Engineer: The target is a PqqD family protein from Clostridium.

Target sequence: MNLCVNESIIWYQNDDEIIITGIDDEKLFKLNPISSEIFTLIIADDNYDTIIDKLCLKYGKNNKDIIINDVNEFIDDMKLLKVFKE

Starting minibinder sequence: NNHRRYVVVFIVYKDGKKEAFEMDPRDWEELKREHGDWKEELKRRLERELGEPIKKVIAEELEN

This is the structural model for those sequences.
């Protein structure tokens, strides 16, 4: 998976939520628990298929289409916010 | 209801290292009350405690 976190980014995990900053204006934003889990898998350098498989194992294979949509939407959002590099 | 308030502090050191931790909200409120430029005061205190030059400090109160 060719996703990189921008070098300016810092995060802190509080329980099952992640707080991210390091993009312009010192703005902070908080990831909900599902988004935090996806983020954690991505920064662990898992490839896309492995991430989908792990989430399906945890949440049920009958949810695969929902999981794929959520992961893709999360990635798009993180790129838009400049948390991930294009 | 188990919502709790906390302050998250992010540090960017001048050499590019980064760090994050929680701060007691009461200490943060006292700092803001006692100092007009609380961010510079926090940066100076952290530089003294940690022994490294700091480029930037970000701090904000959040609720879990």
């Amino acid at each position: 998976m060719n996703l990189c976190v921008n070098e300016s980014i810092i995060w802190y995990q509080n329980d099952d939520e992640i707080i991210i900053t390091g993009i312009d204006d010192e703005k902070l934003f908080k990831l909900n628990p599902i988004s935090s889990e996806i983020f954690t898998l991505i920064i662990a350098d898992d490839n896309y298929d492995t991430i989908i498989d792990k989430l399906c194992l945890k949440y049920g294979k009958n949810n695969k289409d929902i999981i794929i949509n959520d992961v893709n939407e999360f990635i798009d959002d993180m790129k838009l916010l400049k948390v991930f590099k294009e | 209801n188990n919502h709790r308030r906390y302050v998250v502090v992010f540090i960017v050191y001048k050499d590019g290292k980064k760090e994050a931790f929680e701060m007691d909200p009461r200490d943060w409120e006292e700092l803001k009350r006692e100092h007009g430029d609380w961010k510079e005061e926090l940066k100076r205190r952290l530089e003294r405690e940690l022994g490294e030059p700091i480029k930037k400090v970000i701090a904000e109160e959040l609720e879990n």

Analyst: Every structure and binding effect here is predicted by computation rather than measured.

Engineer: Should a binder with p.Tyr13Phe and p.Glu60His be considered a downgrade from the starting design?

Analyst: No, it is predicted to be essentially a lateral move, so the starting design remains the incumbent. On the binder's third strand, Glu60 rests against target Leu28. His60 keeps that contact, adds target Glu26 and Lys27, and hydrogen-bonds to the backbone of target Asp25. However, binder Phe10 loses target Ile19 and Leu28, which may offset the gains. Neither residue at binder position 13 steadily touches the target.

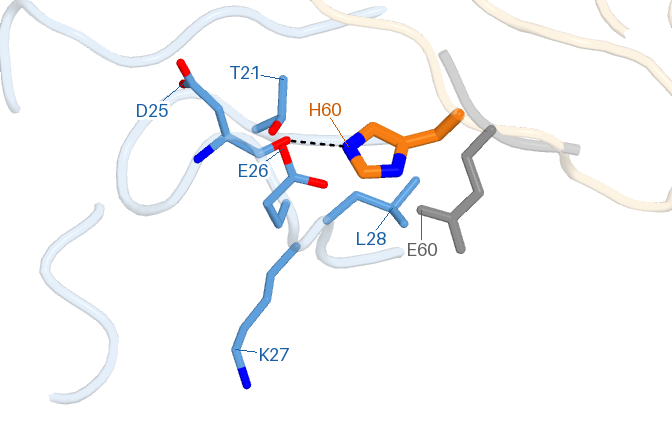
The p.Glu60His change near target Asp25, Glu26, Lys27 and Leu28, with the old side chain gray, the new one orange and target residues blue. These views use one predicted model apiece and draw its polar contacts as dashes; only those that persist from model to model count as bonds in the text.

Engineer: What's the verdict on p.Phe10His with p.Ala20Ser?

Analyst: Unfavourable, with far weaker predicted binding. Phe10, on the binder's first strand, lies across target Ile10, Trp11, Tyr12, Ile19, Thr21 and Leu28, while Ala20 on the second meets target Tyr12. The variant cannot be placed reliably. More polar side chains probably suit this largely hydrophobic patch poorly, though the step doesn't separate the two changes.

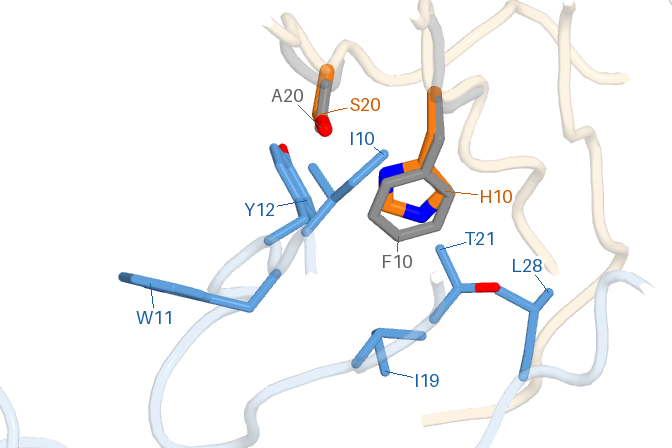
The p.Phe10His and p.Ala20Ser changes laid onto the incumbent's pose, near target Ile10, Trp11 and Tyr12.

Engineer: Would p.Phe21Met make a stronger or a weaker candidate?

Analyst: Much stronger, the prediction suggests, and it becomes the incumbent. This second-strand binder residue only grazes target Tyr12 before and after, so its own contacts don't explain the gain. Elsewhere, binder Tyr6 gains a hydrogen bond to target Glu17, and binder Val12 and Lys18 reach target Ile23. Flexible methionine may let the sheet settle differently.

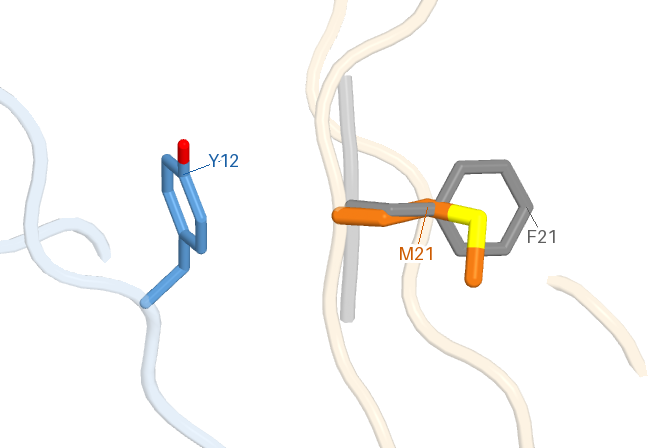
The p.Phe21Met change beside target Tyr12.

Engineer: Tell me whether p.Glu22His with p.Glu60Leu affects binding.

Analyst: It seems to: predicted binding weakens greatly. On the binder's second strand, His22 keeps glutamate's hydrogen bonds to target Tyr12 and Asn14. Binder Leu60 only brushes target Thr21 and Leu28, and binder Tyr6 loses its bond to target Glu17. That loss may matter, but neither change can be blamed alone.

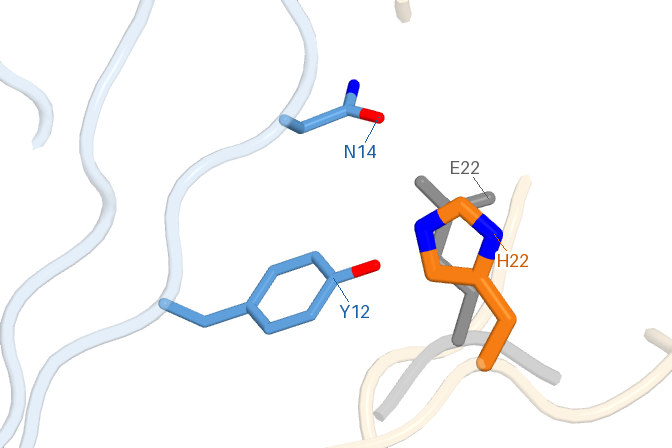
The p.Glu22His change beside target Tyr12 and Asn14.

Engineer: Is the combination of p.Phe10Leu, p.Val12Pro and p.Glu22Arg a downgrade from the incumbent?

Analyst: Yes, a large predicted downgrade, with no dependable binding arrangement. The binder gives up the Phe10 ring, the valine against target Ile23 and the glutamate bonded to target Tyr12 and Asn14. Proline also lacks a backbone amide hydrogen and could disrupt the first strand. Any of these might contribute.

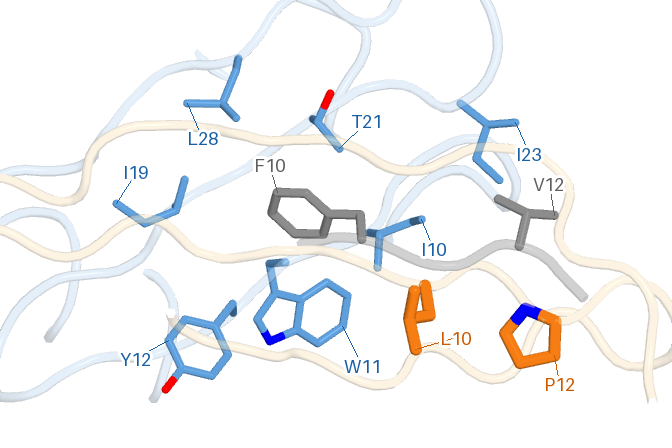
The p.Phe10Leu and p.Val12Pro changes laid onto the incumbent's pose, near target Tyr12, Ile23 and Leu28.

Engineer: What's the verdict on p.Phe10Leu, p.Ile11Asn and p.Glu22Asp?

Analyst: Unfavourable: computed binding is far weaker, and the binder's placement is uncertain. Binder Ile11 hardly meets target Ile10, so asparagine there may act through the fold. Leucine offers less surface than phenylalanine, and aspartate has less reach than glutamate toward target Tyr12 and Asn14. Their separate effects are unresolved.

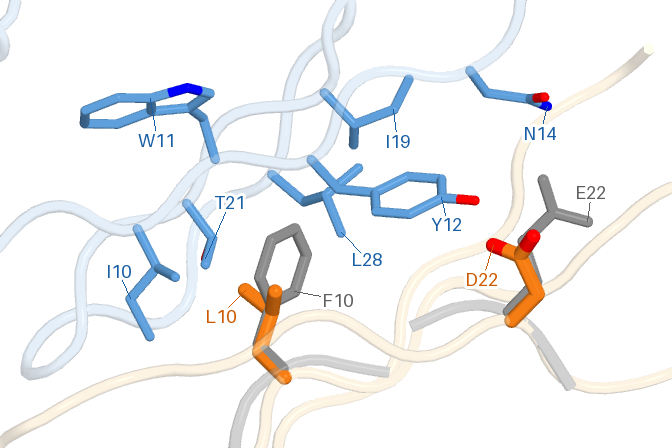
The p.Phe10Leu and p.Glu22Asp changes laid onto the incumbent's pose, near target Tyr12, Asn14 and Ile19.

Engineer: Would p.Ala20Leu, p.Lys39Glu and p.Leu62Gln give a stronger or a weaker candidate?

Analyst: Much weaker in the prediction, with no trustworthy pose. In the incumbent, Ala20 sits against target Tyr12, Lys39 on the second helix forms a salt bridge with target Glu26, and Leu62 on the third strand covers target Ile19 and Leu28. Crowding, charge repulsion and lost hydrophobic contact, respectively, are all plausible causes.

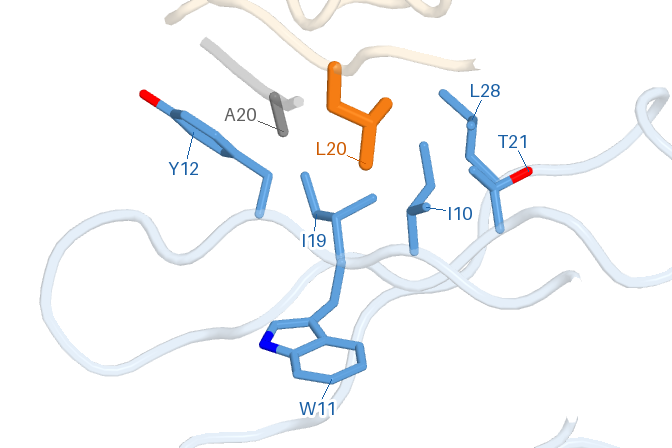
The p.Ala20Leu change with target Ile10, Trp11 and Tyr12.

Engineer: Tell me whether p.Lys56Trp affects how the binder holds the target.

Analyst: It seems to: modelled binding weakens sharply. Lys56, on the binder's third strand, hydrogen-bonds to the backbone of target Ile23 and forms a salt bridge with target Glu26. Bulky, uncharged tryptophan merely skims both, and binder Tyr6 loses target Glu17. This single change suggests that the site prefers a flexible, positive side chain.

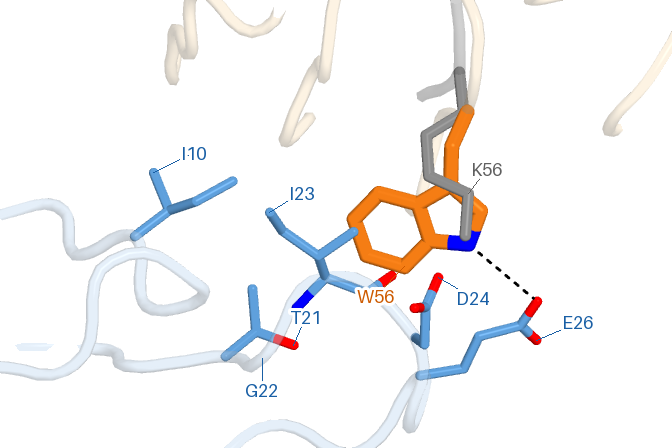
The p.Lys56Trp change near target Ile23, Asp24 and Glu26.

Engineer: Should p.His35Tyr, p.Glu60Gly and p.Leu62Phe together count as a downgrade?

Analyst: No, a predicted upgrade, and all three join Met21 in the incumbent. Binder Phe62 keeps leucine's contacts with target Ile19 and Leu28 and extends to target Lys30. Binder Gly60 has little contact with target Leu28, but binder Ile58 now reaches both that residue and target Thr21. Loop position 35 makes no steady contact either way. The third strand may fit more closely, though no single change can take the credit.

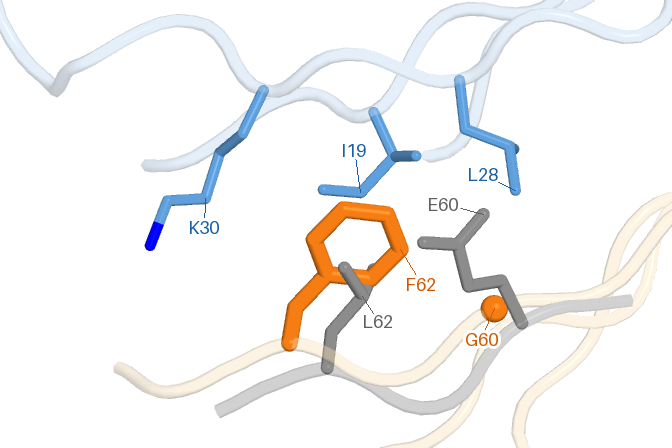
The p.Leu62Phe and p.Glu60Gly changes beside target Ile19, Leu28 and Lys30.

Engineer: What's the verdict on p.Lys55Glu?

Analyst: Neutral. Predicted binding is about the same, and the incumbent stays. Neither side chain at this third-strand binder position steadily contacts the target, which probably explains why reversing the charge is tolerated.

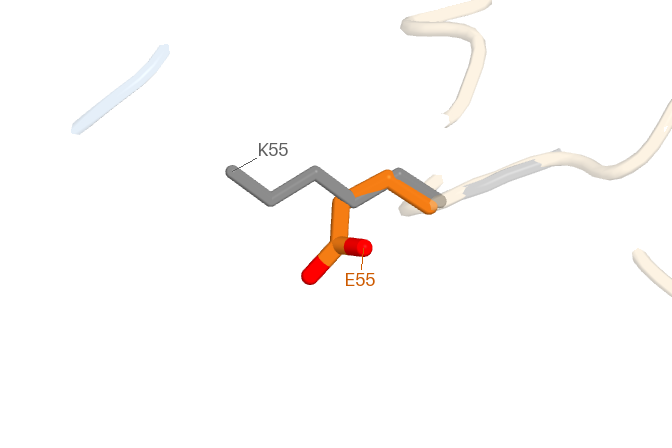
The p.Lys55Glu change, with no target residue close enough to draw.

Engineer: Would p.Lys39Arg be a stronger or a weaker candidate?

Analyst: Neither; it is modelled as equivalent, so lysine stays. Arginine preserves the salt bridge from the binder's helix to target Glu26, suggesting that either positive group serves. Binder Asn64 also gains a hydrogen bond to target Asp15, without evident benefit.

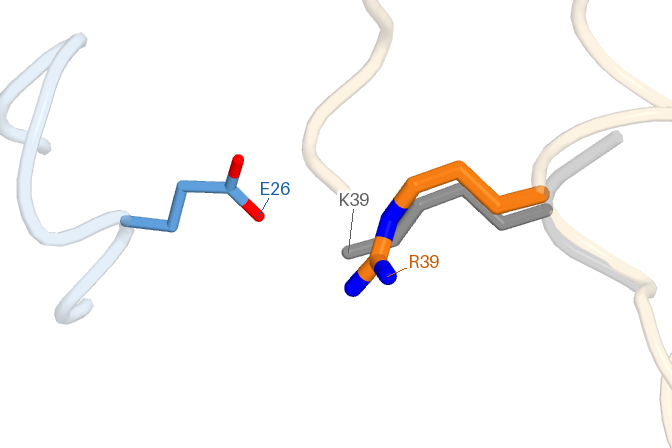
The p.Lys39Arg change beside target Glu26.

Engineer: Tell me whether p.Ile58Tyr affects binding.

Analyst: It seems to: expected binding falls steeply. Binder Ile58 fits against target Thr21, Glu26 and Leu28, and tyrosine loses the last of these. Farther away, binder Arg4, Tyr6 and Val12 lose target Asn14, Glu17 and Ile23, respectively. The larger ring may shift the whole sheet against the target.

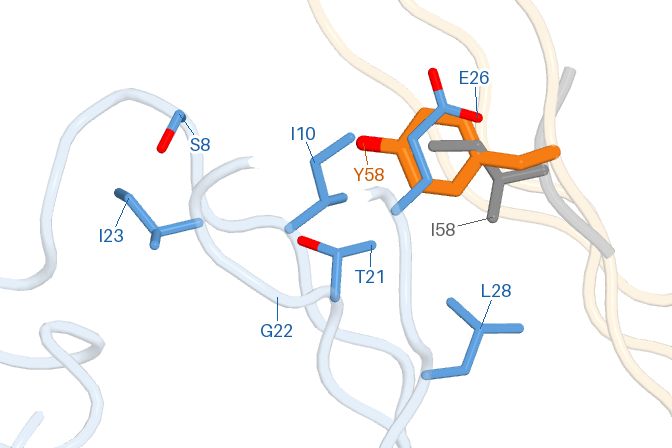
The p.Ile58Tyr change near target Thr21, Glu26 and Leu28.

Engineer: Is p.Tyr6Lys with p.Phe62Tyr a downgrade from the incumbent?

Analyst: Yes, a large one by prediction. Tyr6, on the binder's first strand, lies against target Asn14 and hydrogen-bonds to target Glu17. Lysine scarcely reaches the former and, despite its charge, makes no salt bridge with the latter. Binder Tyr62 keeps target Ile19 and bonds to target Asn14, but loses target Leu28 and Lys30. Losses at either position could be responsible.

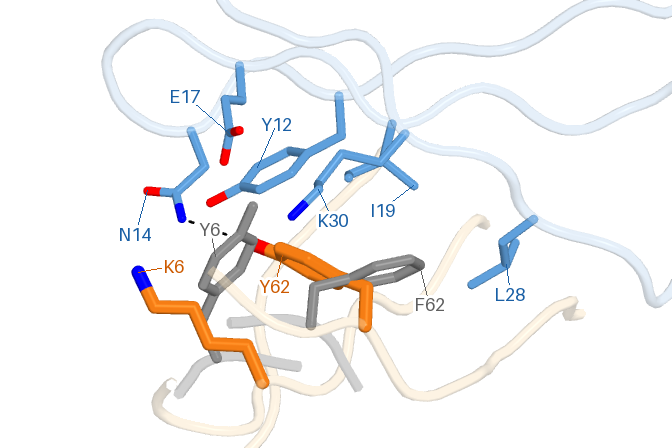
The p.Phe62Tyr and p.Tyr6Lys changes near target Asn14, Glu17, Ile19, Leu28 and Lys30.

Engineer: What's the verdict on p.Tyr6His?

Analyst: Unfavourable, with much weaker computed binding. Histidine only grazes target Asn14 and makes no bond to target Glu17, while binder Val12 and Lys18 lose target Ile23. New contacts from binder Phe62 and Asn64 to target Asn14 don't appear to compensate. This step isolates position 6 and suggests that tyrosine's larger ring and far-reaching hydroxyl matter.

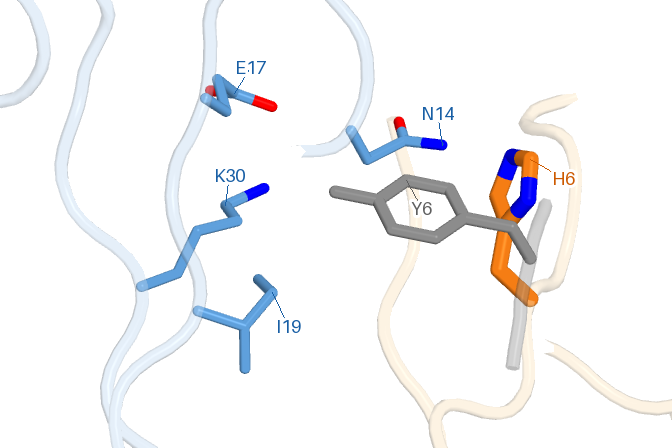
The p.Tyr6His change near target Asn14, Glu17 and Ile19.

Engineer: Would p.Phe10Leu with p.Ala59Leu be stronger or weaker?

Analyst: Far weaker, the prediction says. Binder Leu10 keeps target Ile10, Thr21 and Leu28 but loses target Trp11, Tyr12 and Ile19. Binder Tyr6 and Lys18 also lose hydrogen bonds. Position 59, on the third strand, stays at the fringe of target Leu28. Leucine seems too small to cover the ring's patch, although the change at 59 could contribute.

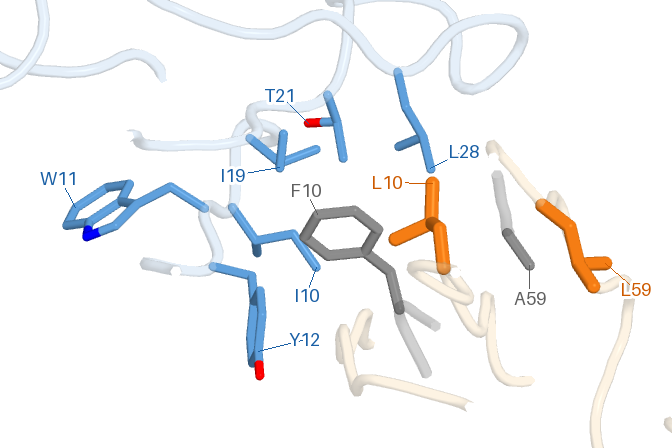
The p.Phe10Leu and p.Ala59Leu changes near target Trp11, Tyr12, Ile19 and Leu28.

Engineer: Tell me whether p.Asn64Ser affects binding.

Analyst: It doesn't appear to in the prediction, so asparagine stays. The binder's terminal residue goes from brushing target Asp15 and Glu17 to brushing target Glu17 and Lys30. Such glancing contacts probably contribute little.

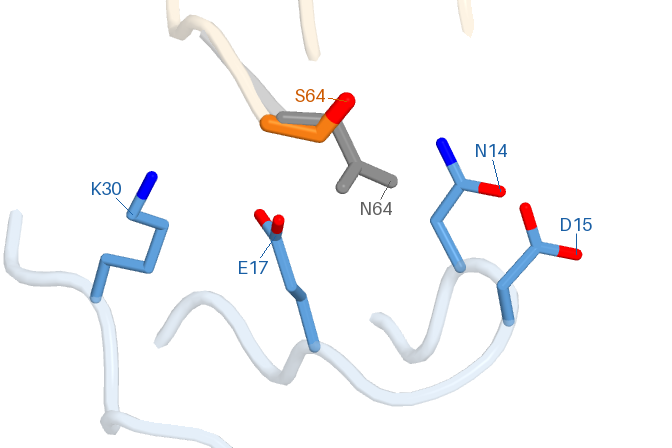
The p.Asn64Ser change near target Asp15, Glu17 and Lys30.

Engineer: Should p.Glu19Gly with p.Glu22Pro be considered a downgrade?

Analyst: No, a predicted upgrade, and both second-strand changes enter the incumbent. Binder Gly19 just reaches target Ile10, where glutamate had no steady contact. Binder Pro22 still rests on target Tyr12 but gives up the hydrogen bonds to it and to target Asn14. Other contacts disappear too, including binder Arg4's bond to target Asn14, so the contacts don't explain the improvement.

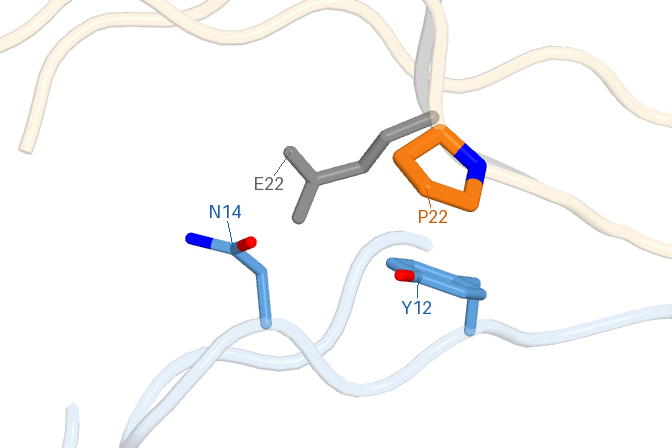
The p.Glu22Pro change beside target Tyr12 and Asn14.

Engineer: What's the verdict on p.Phe10Glu with p.Ile58Glu?

Analyst: Unfavourable: predicted binding is far weaker, and no reliable pose emerges. Binder Phe10 and Ile58 both cover target Thr21 and Leu28. Burying carboxylates there is probably costly, and binder Glu58 could also repel target Glu26.

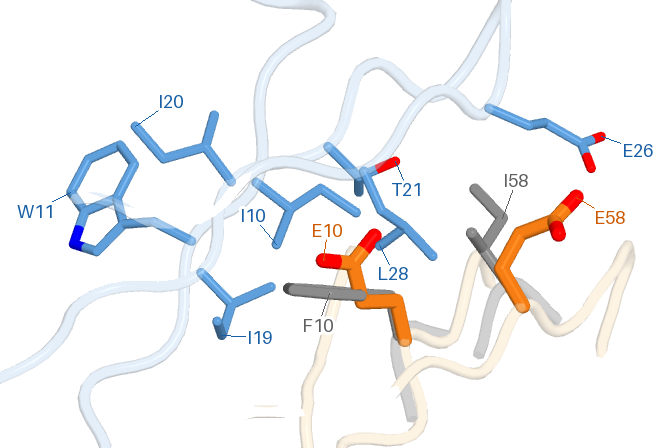
The p.Phe10Glu and p.Ile58Glu changes laid onto the incumbent's pose, near target Thr21, Glu26 and Leu28.

Engineer: Would p.Phe10Leu, p.Pro22Val and p.Asn64Ile make a stronger or a weaker candidate?

Analyst: Much weaker as modelled, with no convincing placement. In the incumbent, Pro22 meets target Tyr12, and Asn64 only skirts target Asp15, Asp16 and Glu17. Losing the broad contact of binder Phe10 is a plausible cause, consistent with earlier steps, but again it isn't isolated.

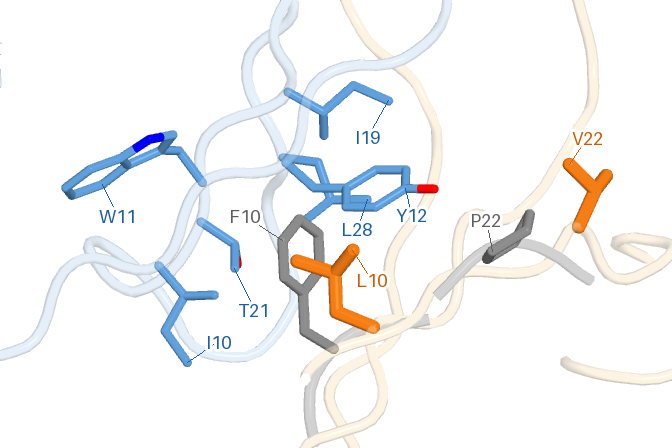
The p.Phe10Leu and p.Pro22Val changes near target Ile10, Trp11, Tyr12 and Leu28.

Engineer: Which design is best overall?

Analyst: The incumbent carrying p.Glu19Gly, p.Phe21Met, p.Glu22Pro, p.His35Tyr, p.Glu60Gly and p.Leu62Phe, which is predicted to bind far better than the starting design.

Final sequence: NNHRRYVVVFIVYKDGKKGAMPMDPRDWEELKREYGDWKEELKRRLERELGEPIKKVIAGEFEN

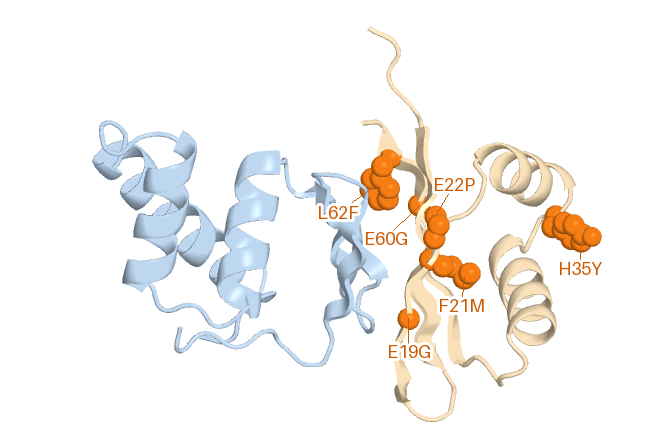
The whole final complex, with the target pale blue, the binder pale orange and side chains that differ from the start as orange spheres.

Engineer: What does this target want from a binder?

Analyst: The predictions favor a sheet that lays hydrophobic side chains across the target's strands. Binder Phe10 spans the patch around target Tyr12, Ile19 and Leu28, and every variant replacing it fares far worse, though always alongside other changes. Binder Ile58 and Phe62 adjoin it at target Leu28, Val8, Ala20 and Pro22 surround target Tyr12, and Val12 covers target Ile23.

Around that patch, they favor tyrosine at binder position 6, bonded to target Glu17, and positive side chains facing target Glu26: lysine at 56, and lysine or arginine at 39. Hydrogen bonds also link binder Lys18 to the backbone of target Glu7, and the backbone of binder Glu63 to target Lys30. Methionine is favored over phenylalanine at binder position 21 despite hardly touching the target.

The predictions argue against smaller or polar residues at binder position 10, histidine at 6, tryptophan at 56, tyrosine at 58 and, less certainly, negative charges near target Glu26.